A tryptophan on a short helix is the most distinctive residue of this site on a restriction endonuclease domain-containing protein from Kosmotoga. The binder was an antibody Fv, and every structure and binding effect described here was computed, not observed.

Target: MNLEPNNEKPKIEESLVKGIASALQKAPIRSAERIYLSDLWVITSLPEDLIIEVLSKNIFELPEGVKCVIDDRHRKKRVIYPKDQKNNVENGKHDQSDN

Starting antibody: VH: QVQLPESGPRLVKPSETLSLTCSVSGESISSGYYLWTWIRQHPGKGLEWIGNINFAGNTHYSPSLKTRLTISIDTSKNQFYLRLNSATAADTAVYYCARITLGGYSSRRDSYGKAVWGQGTTVTVSS VL: DIVMTQSPLSLPVTPGEPASISCRSSQSFSYVFANTYLDWYLQKPGQSPQLLIYLGSNRASGVPDRFSGSGSGTYFTLKISRVEAEDVGVYYCMQLLMPPYTFGQGTKVEIK

Predicted complex (target, then binder):
């Protein structure tokens, strides 16, 4: 009823994507070629759940030498980007277990 | 219990630097994923966010103040600071420090909803 | 920057009556977020602001259930089902979606 995704893309969405893309290029690279969610929070000051949501719904270039972004909030760390590890040019849903 | 007393000179002369300290007690300033925040309130007016700093020293500033504004943190003293250069009468306000939560490390542990504010300190900028 | 605009700015009330305060954002929160990054504060006379509602609709600890928050997109509402004398003060919304973080102008609730 209200909003249509017409000619007015949300400026907030564009700003969030740009901010997270910039943070990915600045974040420390952790062992096993990973970027931690908590480091993205440190750089952006965006809520971590918001960072995860934006990562899940958009395509980002990871810096050279980085394989994935990890949700490090818990003991069992999980990959949050690329979402399905196969990270093709599409947003294909591809679930796989991490060790 | 966490408390955030503000301290600093209550009278500042025009053109001088307004400097305030927020002393955090009851927890370590580096123990969580908080925004250590300065907010001010002009006489009879609403709340104005000034800026914030996290434990790693990353800052965000109000655009209207950023050219004069520095927020810094000293985790060894459990304090964070406001410096506003070139003060004018328009900077007269009650200044609050606050611990603001944006979610973070333990999203399932209620990190949201735990904002804490200091009692505020009045700073007057006058000849 | 996200501008938050509150309405009304002054709200005289009679105890026992409902009250409603709105907050409108200059940009949409409808990026399909799991959470609404908007808080509500009450500043009682002579006091520091106190958190009432976080993430759009959750009551902070100790806040009576007569307070409720709702909304999405650009329009958000705080409701008080039955105003009590202790509810007087100035209510603020605050967006926490992205820096620079911003408050609404405040809504002064006072007994009529």
């Amino acid at each position: 009823m209200n909003l249509e995704p017409n000619n007015e893309k949300p400026k907030i969405e564009e700003s969030l994507v740009k901010g997270i893309a910039s943070a990915l290029q600045k974040a420390p690279i952790r062992s096993a070629e990973r970027i931690y969610l908590s480091d993205l929070w440190v750089i952006t000051s965006l809520p971590e759940d918001l960072i995860i949501e934006v990562l899940s719904k958009n395509i980002f270039e990871l810096p050279e030498g980085v394989k994935c972004v990890i949700d490090d909030r818990h003991r069992k760390k999980r990959v949050i980007y690329p979402k399905d590890q196969k990270n093709n040019v599409e947003n294909g849903k591809h679930d796989q277990s991490d060790n | 219990q966490v408390q955030l007393p503000e301290s600093g000179p209550r009278l500042v002369k025009p053109s001088e630097t307004l400097s305030l300290t927020c002393s955090v007690s009851g927890e370590s300033i580096s123990s969580g994923y908080y925004l250590w925040t300065w907010i001010r309130q002009h006489p009879g007016k609403g709340l104005e966010w000034i800026g914030n700093i996290n434990f790693a020293g990353n800052t965000h500033y109000s655009p209207s103040l950023k050219t004069r504004l520095t927020i810094s943190i000293d985790t060894s003293k459990n304090q964070f600071y406001l410096r506003l250069n070139s003060a004018t009468a328009a900077d007269t306000a009650v200044y609050y420090c606050a611990r603001i939560t944006l979610g973070g490390y333990s999203s399932r542990r209620d990190s949201y909803g735990k904002a804490v504010w200091g009692q505020g300190t009045t700073v007057t900028v006058s000849s | 920057d996200i501008v938050m605009t509150q309405s009304p700015l002054s709200l005289p009330v009679t105890p026992g009556e409902p009250a409603s305060i709105s907050c409108r954002s200059s940009q949409s929160f409808s990026y399909v977020f799991a959470n609404t990054y908007l808080d509500w504060y009450l500043q009682k006379p002579g006091q520091s602001p106190q958190l009432l509602i976080y993430l759009g609709s959750n009551r902070a600890s100790g806040v009576p259930d007569r307070f409720s928050g709702s909304g999405s997109g650009t329009y958000f509402t705080l409701k008080i089902s039955r105003v009590e004398a202790e509810d007087v003060g100035v209510y603020y919304c605050m967006q926490l979606l992205m820096p620079p973080y911003t408050f609404g102008q405040g809504t002064k609730v006072e007994i009529k």

Residues marked HC (heavy chain) or LC (light chain) are the antibody's, numbered sequentially along each chain; unmarked residues are the target's. In the starting model, CDR-H1 and CDR-H2 met Trp41, while the light chain covered Ile12, Leu50 and Glu53. Each variant was built on the parent, the best design so far.

## Variant 1

With HC N54G and S107G, predicted affinity decreased. HC Asn54 had packed against Trp41 and hydrogen-bonded to the Val42 backbone, whereas HC Ser107 only grazed Arg73. The variant could not be placed reliably, but losing the asparagine's amide was a plausible cost.

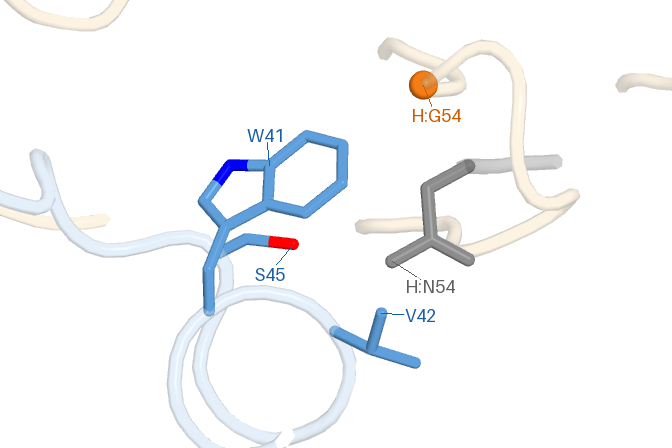
HC N54G near Trp41 and Val42, with the old side chain gray, the new orange and target residues blue. Here and below, any dashes link polar atoms that lie close in one sampled model; a bond that most other predictions lack is treated as absent in the text.

## Variant 2

HC Y33L with LC S28D came out behind in the prediction. HC Tyr33 had rested against Ser38 and Trp41, a surface leucine may cover less well; LC Ser28 had only brushed Ile12. The new pose was too uncertain to test that explanation.

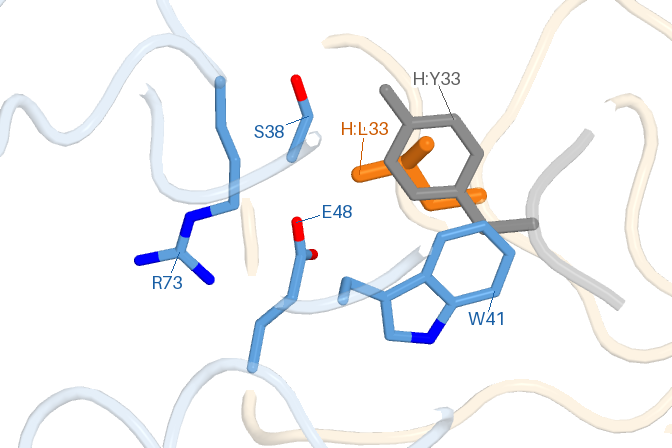
HC Y33L with Ser38 and Trp41.

## Variant 3

Combining HC F55L and A56Y with LC S28T and Y37G gave a poorer predicted binder. Two interface rings disappeared: HC Phe55 from Trp41, and LC Tyr37 from Pro47 and Leu50. Either loss might have mattered, but no dependable pose emerged.

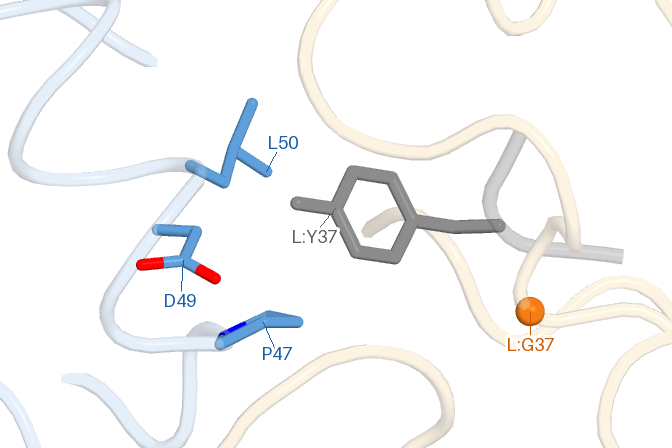
LC Y37G with Pro47, Asp49 and Leu50.

## Variant 4

HC Y34H with LC S28R, S30G and F33I left predicted affinity about level, and the parent stayed. LC Ile33 kept the phenylalanine's contacts with Glu53 but not Leu16 or Leu50. LC Tyr31 picked up Leu16, perhaps compensating. The other replaced positions made little or no contact.

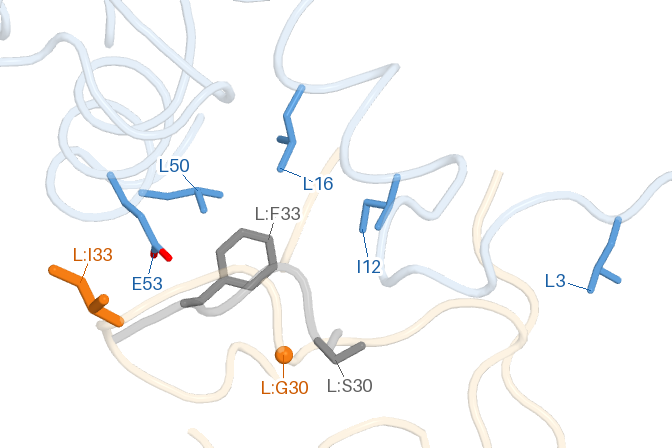
LC F33I and S30G with Leu16, Leu50 and Glu53.

## Variant 5

Predicted affinity increased with HC L102Q and S107R, and this variant became the parent. HC Gln102 kept the leucine's packing on Pro47 and added hydrogen bonds to Trp41 and the Ser45 backbone. An amide therefore seemed to suit this partly polar spot. HC Arg107 had no steady partner, although its contribution was not isolated.

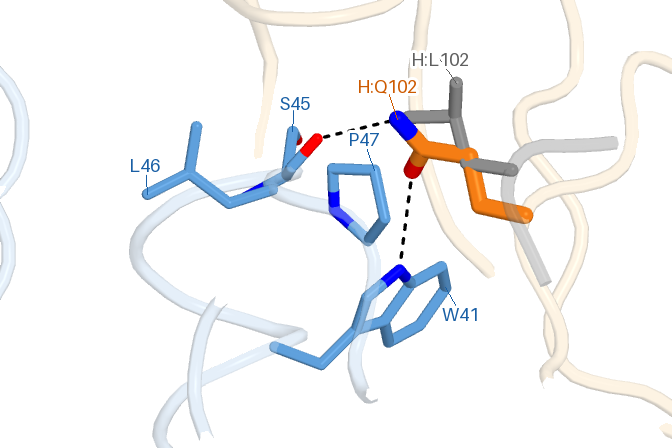
HC L102Q with Trp41, Ser45 and Pro47.

## Variant 6

HC Y105W and R108K scored alongside the parent in the prediction and were not kept. Neither original residue held the target steadily in the parent; the tryptophan merely skimmed Asp49 and His74, and the lysine found no partner.

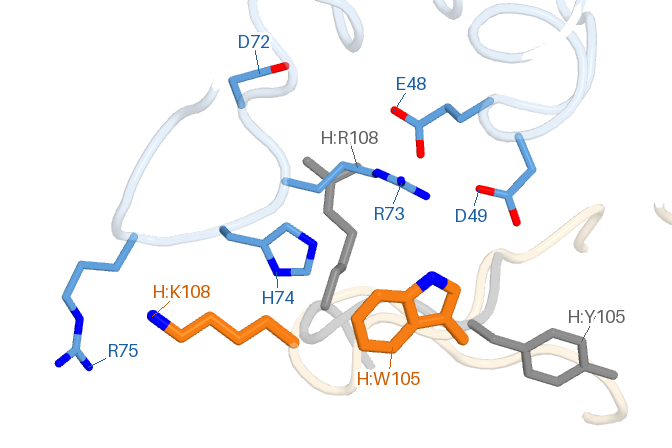
HC Y105W and R108K near Asp49 and His74.

## Variant 7

HC F55Y, H60Q, S106Q and R108Y made little predicted difference, so the parent remained. HC Tyr55 preserved the ring's packing on Trp41 and Val42. HC Gln60 hydrogen-bonded to the Thr44 backbone, where histidine had bonded to Ser45. HC Gln106 gained a hydrogen bond to His74 without evident net benefit, and HC Tyr108 stayed unengaged.

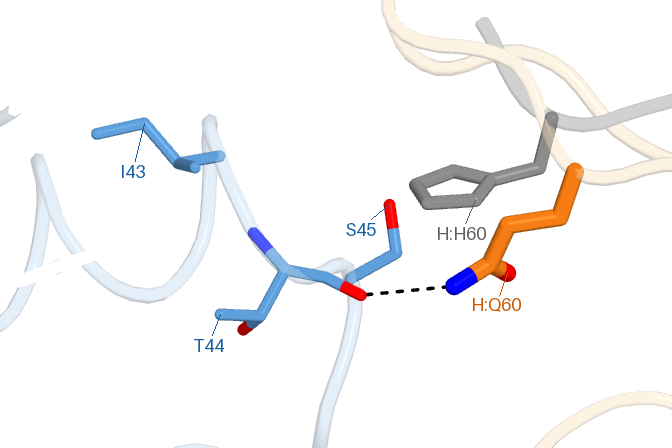
HC H60Q with Thr44 and Ser45.

## Variant 8

Predicted affinity held steady with HC R108N and LC S28V, which were dropped. HC position 108 again lacked a partner, and LC Val28 only brushed Pro5 and Ile12, much as serine had brushed Ile12.

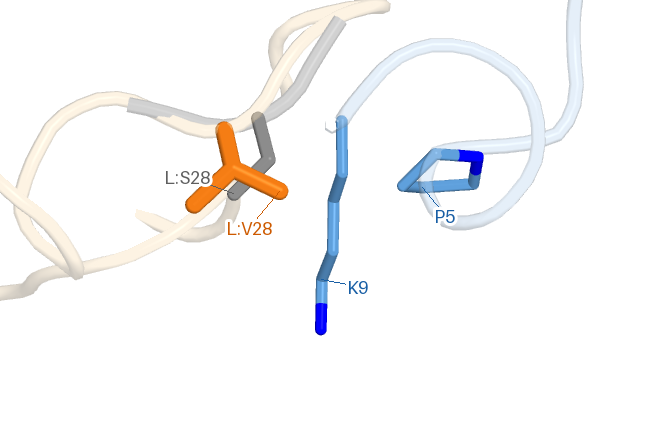
LC S28V near Pro5 and Lys9.

## Variant 9

HC R108Y with LC Y31M, Y37D and P99E fell far behind in the prediction. No reliable pose was found. LC Tyr37 had packed on Pro47 and Leu50 and hydrogen-bonded to the Leu50 backbone; the others had made slight contact at most. As with glycine earlier, removing that ring was a likely cost, perhaps compounded by placing a charge against nonpolar residues.

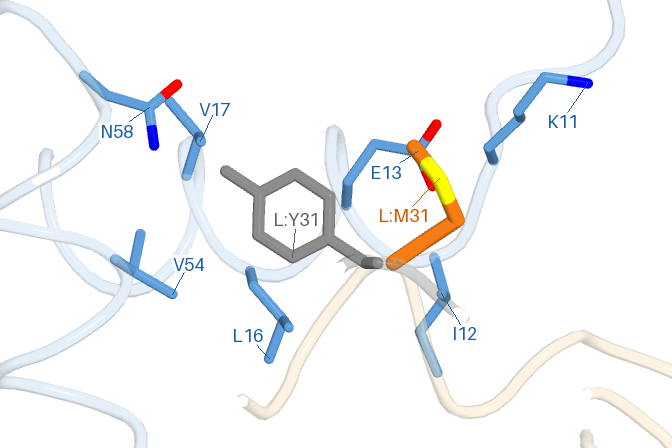
LC Y31M, overlaid on the parent's pose, near Glu13 and Leu16.

## Variant 10

HC Y112L with LC Y31H was a comparable predicted binder and was not adopted. Only glancing contacts were lost at these positions: HC Tyr112 with Pro47 and Asp49, and LC Tyr31 with Glu13 and Glu53.

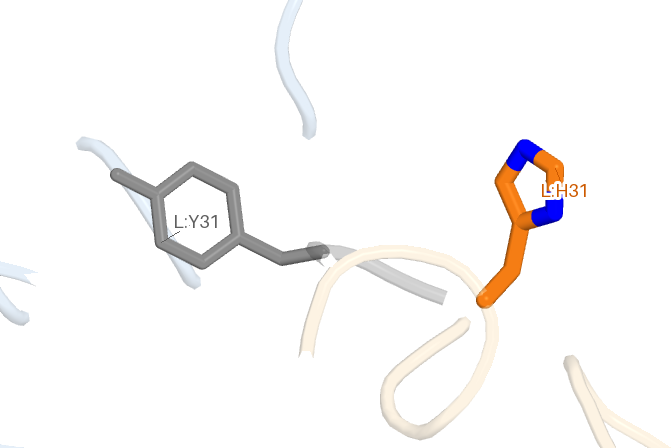
LC Y31H, with the parent overlaid on the new pose and no target residue close enough to draw.

## Variant 11

With HC N52Y and N54L, predicted affinity decreased sharply. HC Tyr52 gained packing on Ser45, and HC Leu54 still lay against Trp41 and Val42, but the hydrogen bond to the Val42 backbone was gone. Neither glycine nor leucine can supply the asparagine's side-chain bond, which suggested that it mattered, though neither was tried alone.

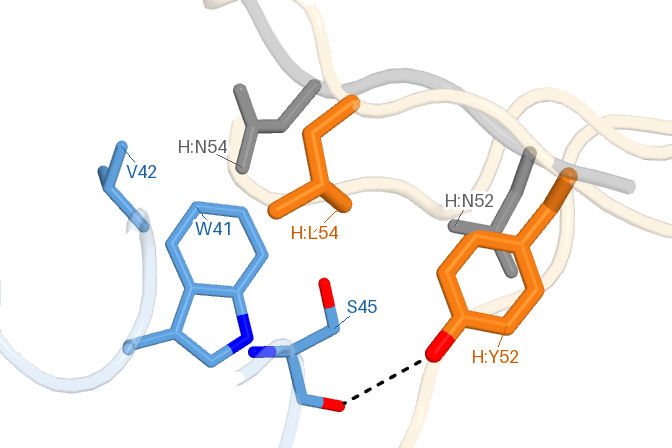
HC N54L and N52Y with Trp41, Val42 and Ser45.

## Variant 12

LC V32L and L97Y came out ahead in the prediction and were carried forward. The pose shifted. LC Leu97 had packed on Ile12 and Leu50; tyrosine packed on Asp49 and Leu50 and hydrogen-bonded to Glu53. A ring with a polar tip may have suited this boundary between nonpolar and acidic residues. LC position 32 lost its backbone bond to Lys57.

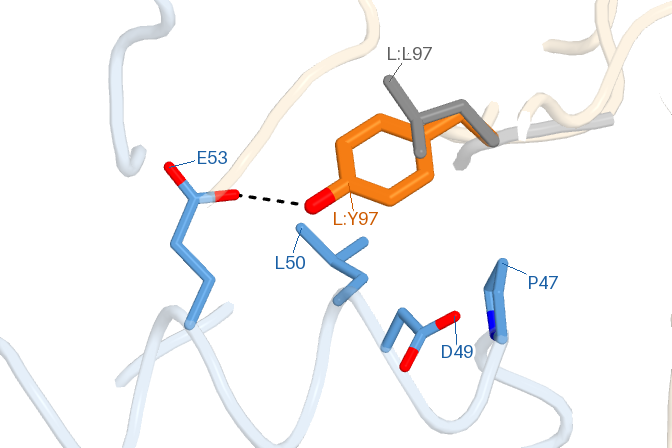
LC L97Y near Asp49, Leu50 and Glu53, with the parent overlaid on the new pose.

## Variant 13

HC N58F and G104E with LC L96A and Y97L scored below the parent in the prediction. In a shifted pose, HC Phe58 packed on Val42 and Ile43 but lacked the asparagine's hydrogen bonds to Val42 and Ser45. LC Leu97 gave up the Glu53 bond, and LC position 96 still only grazed Pro47. The lost bonds may have outweighed a new salt bridge from HC Glu104 to Arg73.

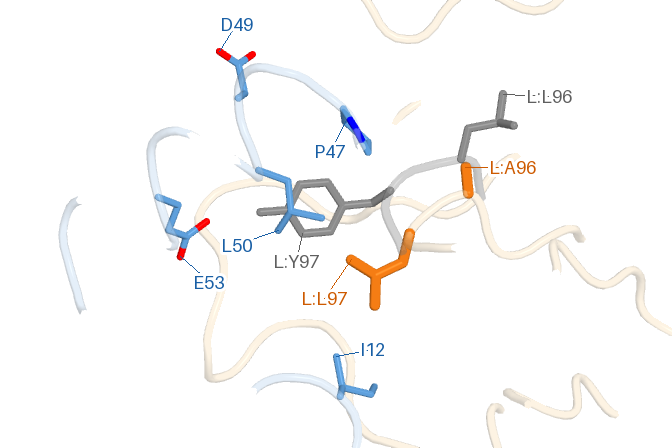
LC Y97L and L96A with Ile12, Pro47, Leu50 and Glu53.

## Variant 14

HC H60N and S111P with LC A34E and Y101H produced a better predicted binder, which became the parent. HC Asn60 hydrogen-bonded to Ser45, replacing histidine's packing and its bond to the Thr44 backbone. LC position 34 left Asp49, while the other two replacements made little or no contact. These local changes did not clearly explain the gain. The pose also moved, bringing HC Leu35 onto Trp41 and restoring the HC Gln102 bond to the Ser45 backbone, lost in variant 12.

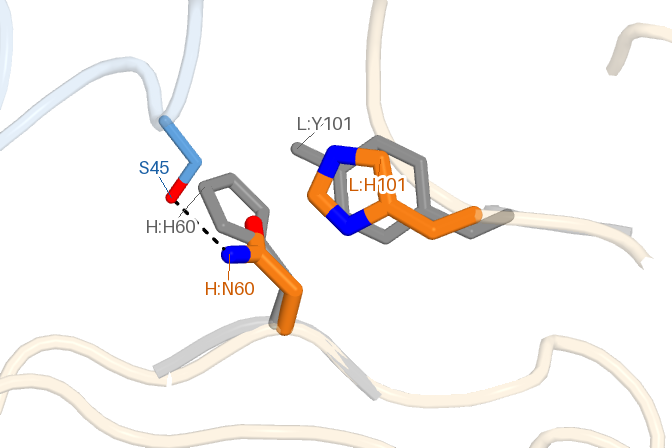
HC H60N and LC Y101H near Ser45, with the parent overlaid on the new pose.

## Variant 15

HC A56S with LC S28F, L32V and Y97W scored far below the parent in the prediction. In the parent, LC Ser28 paired backbone to backbone with Pro10 and Ile12, LC Leu32 contacted Glu13 and Lys57, and LC Tyr97 had settled on Ile12. All these contacts vanished as the pose shifted, with LC Phe28 moving to Asn7 and LC Trp97 to Asp49 and Leu50. HC Ser56 traded packing on Val42 for a bond to its backbone, apparently too little to offset the light chain's losses.

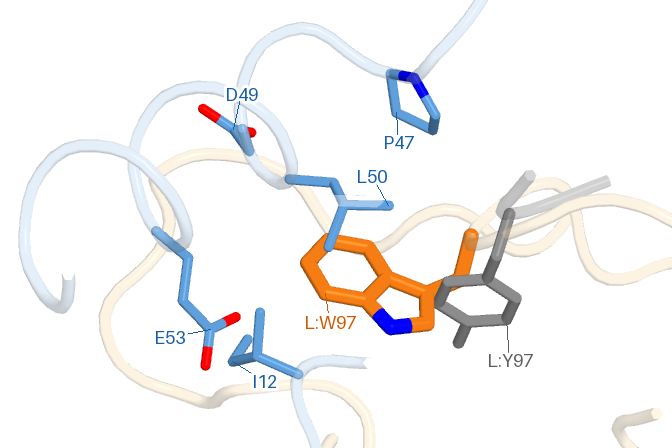
LC Y97W with Ile12, Asp49 and Leu50.

## Variant 16

HC L35Y, Q102I and G104I with LC F29L lowered predicted affinity. HC Ile102 kept Pro47 but lost the glutamine's hydrogen bonds to Trp41 and Ser45. HC Tyr35 bonded to both instead, and the HC Ile104 backbone bonded to Asp49. Meanwhile the pose shifted, and LC positions 29 and 2 both lost Ile12. Reduced cover of Ile12 may thus have mattered as much as losing the amide.

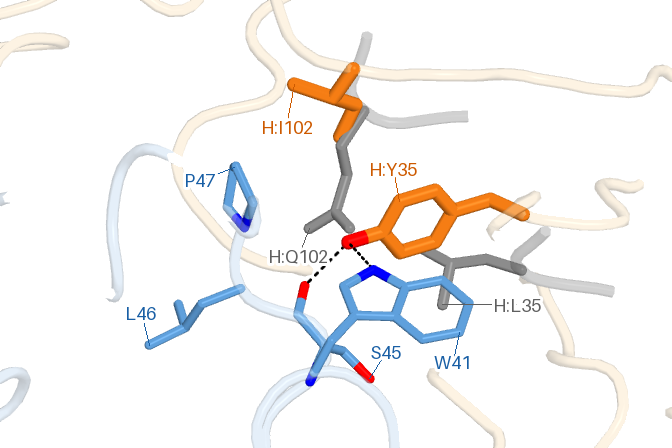
HC L35Y and Q102I with Trp41, Ser45 and Pro47.

## What the predictions favor

Variant 14 was the best design, a far better predicted binder than the start, with a confidently modelled interface. It carried HC H60N, L102Q, S107R and S111P, and LC V32L, A34E, L97Y and Y101H.

Final antibody: VH: QVQLPESGPRLVKPSETLSLTCSVSGESISSGYYLWTWIRQHPGKGLEWIGNINFAGNTNYSPSLKTRLTISIDTSKNQFYLRLNSATAADTAVYYCARITQGGYSRRRDPYGKAVWGQGTTVTVSS VL: DIVMTQSPLSLPVTPGEPASISCRSSQSFSYLFENTYLDWYLQKPGQSPQLLIYLGSNRASGVPDRFSGSGSGTYFTLKISRVEAEDVGVYYCMQLYMPPHTFGQGTKVEIK

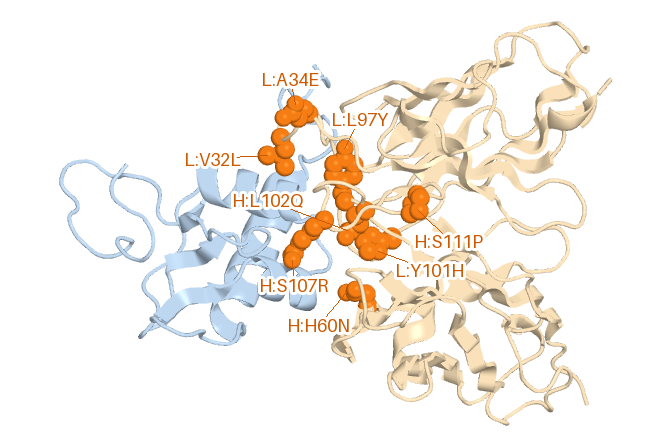
The final complex, with the target pale blue, the antibody pale orange and side chains that differ from the start as orange spheres.

Replacements always came in groups, so preferences at single positions remained inferences. Around Trp41 and Val42, the predictions favored rings at HC 33 and 55, with phenylalanine or tyrosine tolerated at 55. The Trp41–Ser45 stretch also favored amides: asparagine at HC 54 and 60 and glutamine at HC 102 supplied hydrogen bonds, with HC Asn58 packed alongside. At the edge, HC Arg107 ended up paired with Glu48 and HC Tyr105 lay on Arg73 and His74, while HC 108 tolerated varied side chains.

On the light chain, the favored arrangement put LC Tyr37 on Pro47 and Leu50, LC Phe29, Tyr97 and Met98 around Ile12, and the LC Ser28 backbone against Pro10 and Ile12. The predictions argued against removing the rings at HC 33 or LC 37, exchanging the interface amides for nonpolar side chains, and making changes that pull the light chain off Ile12.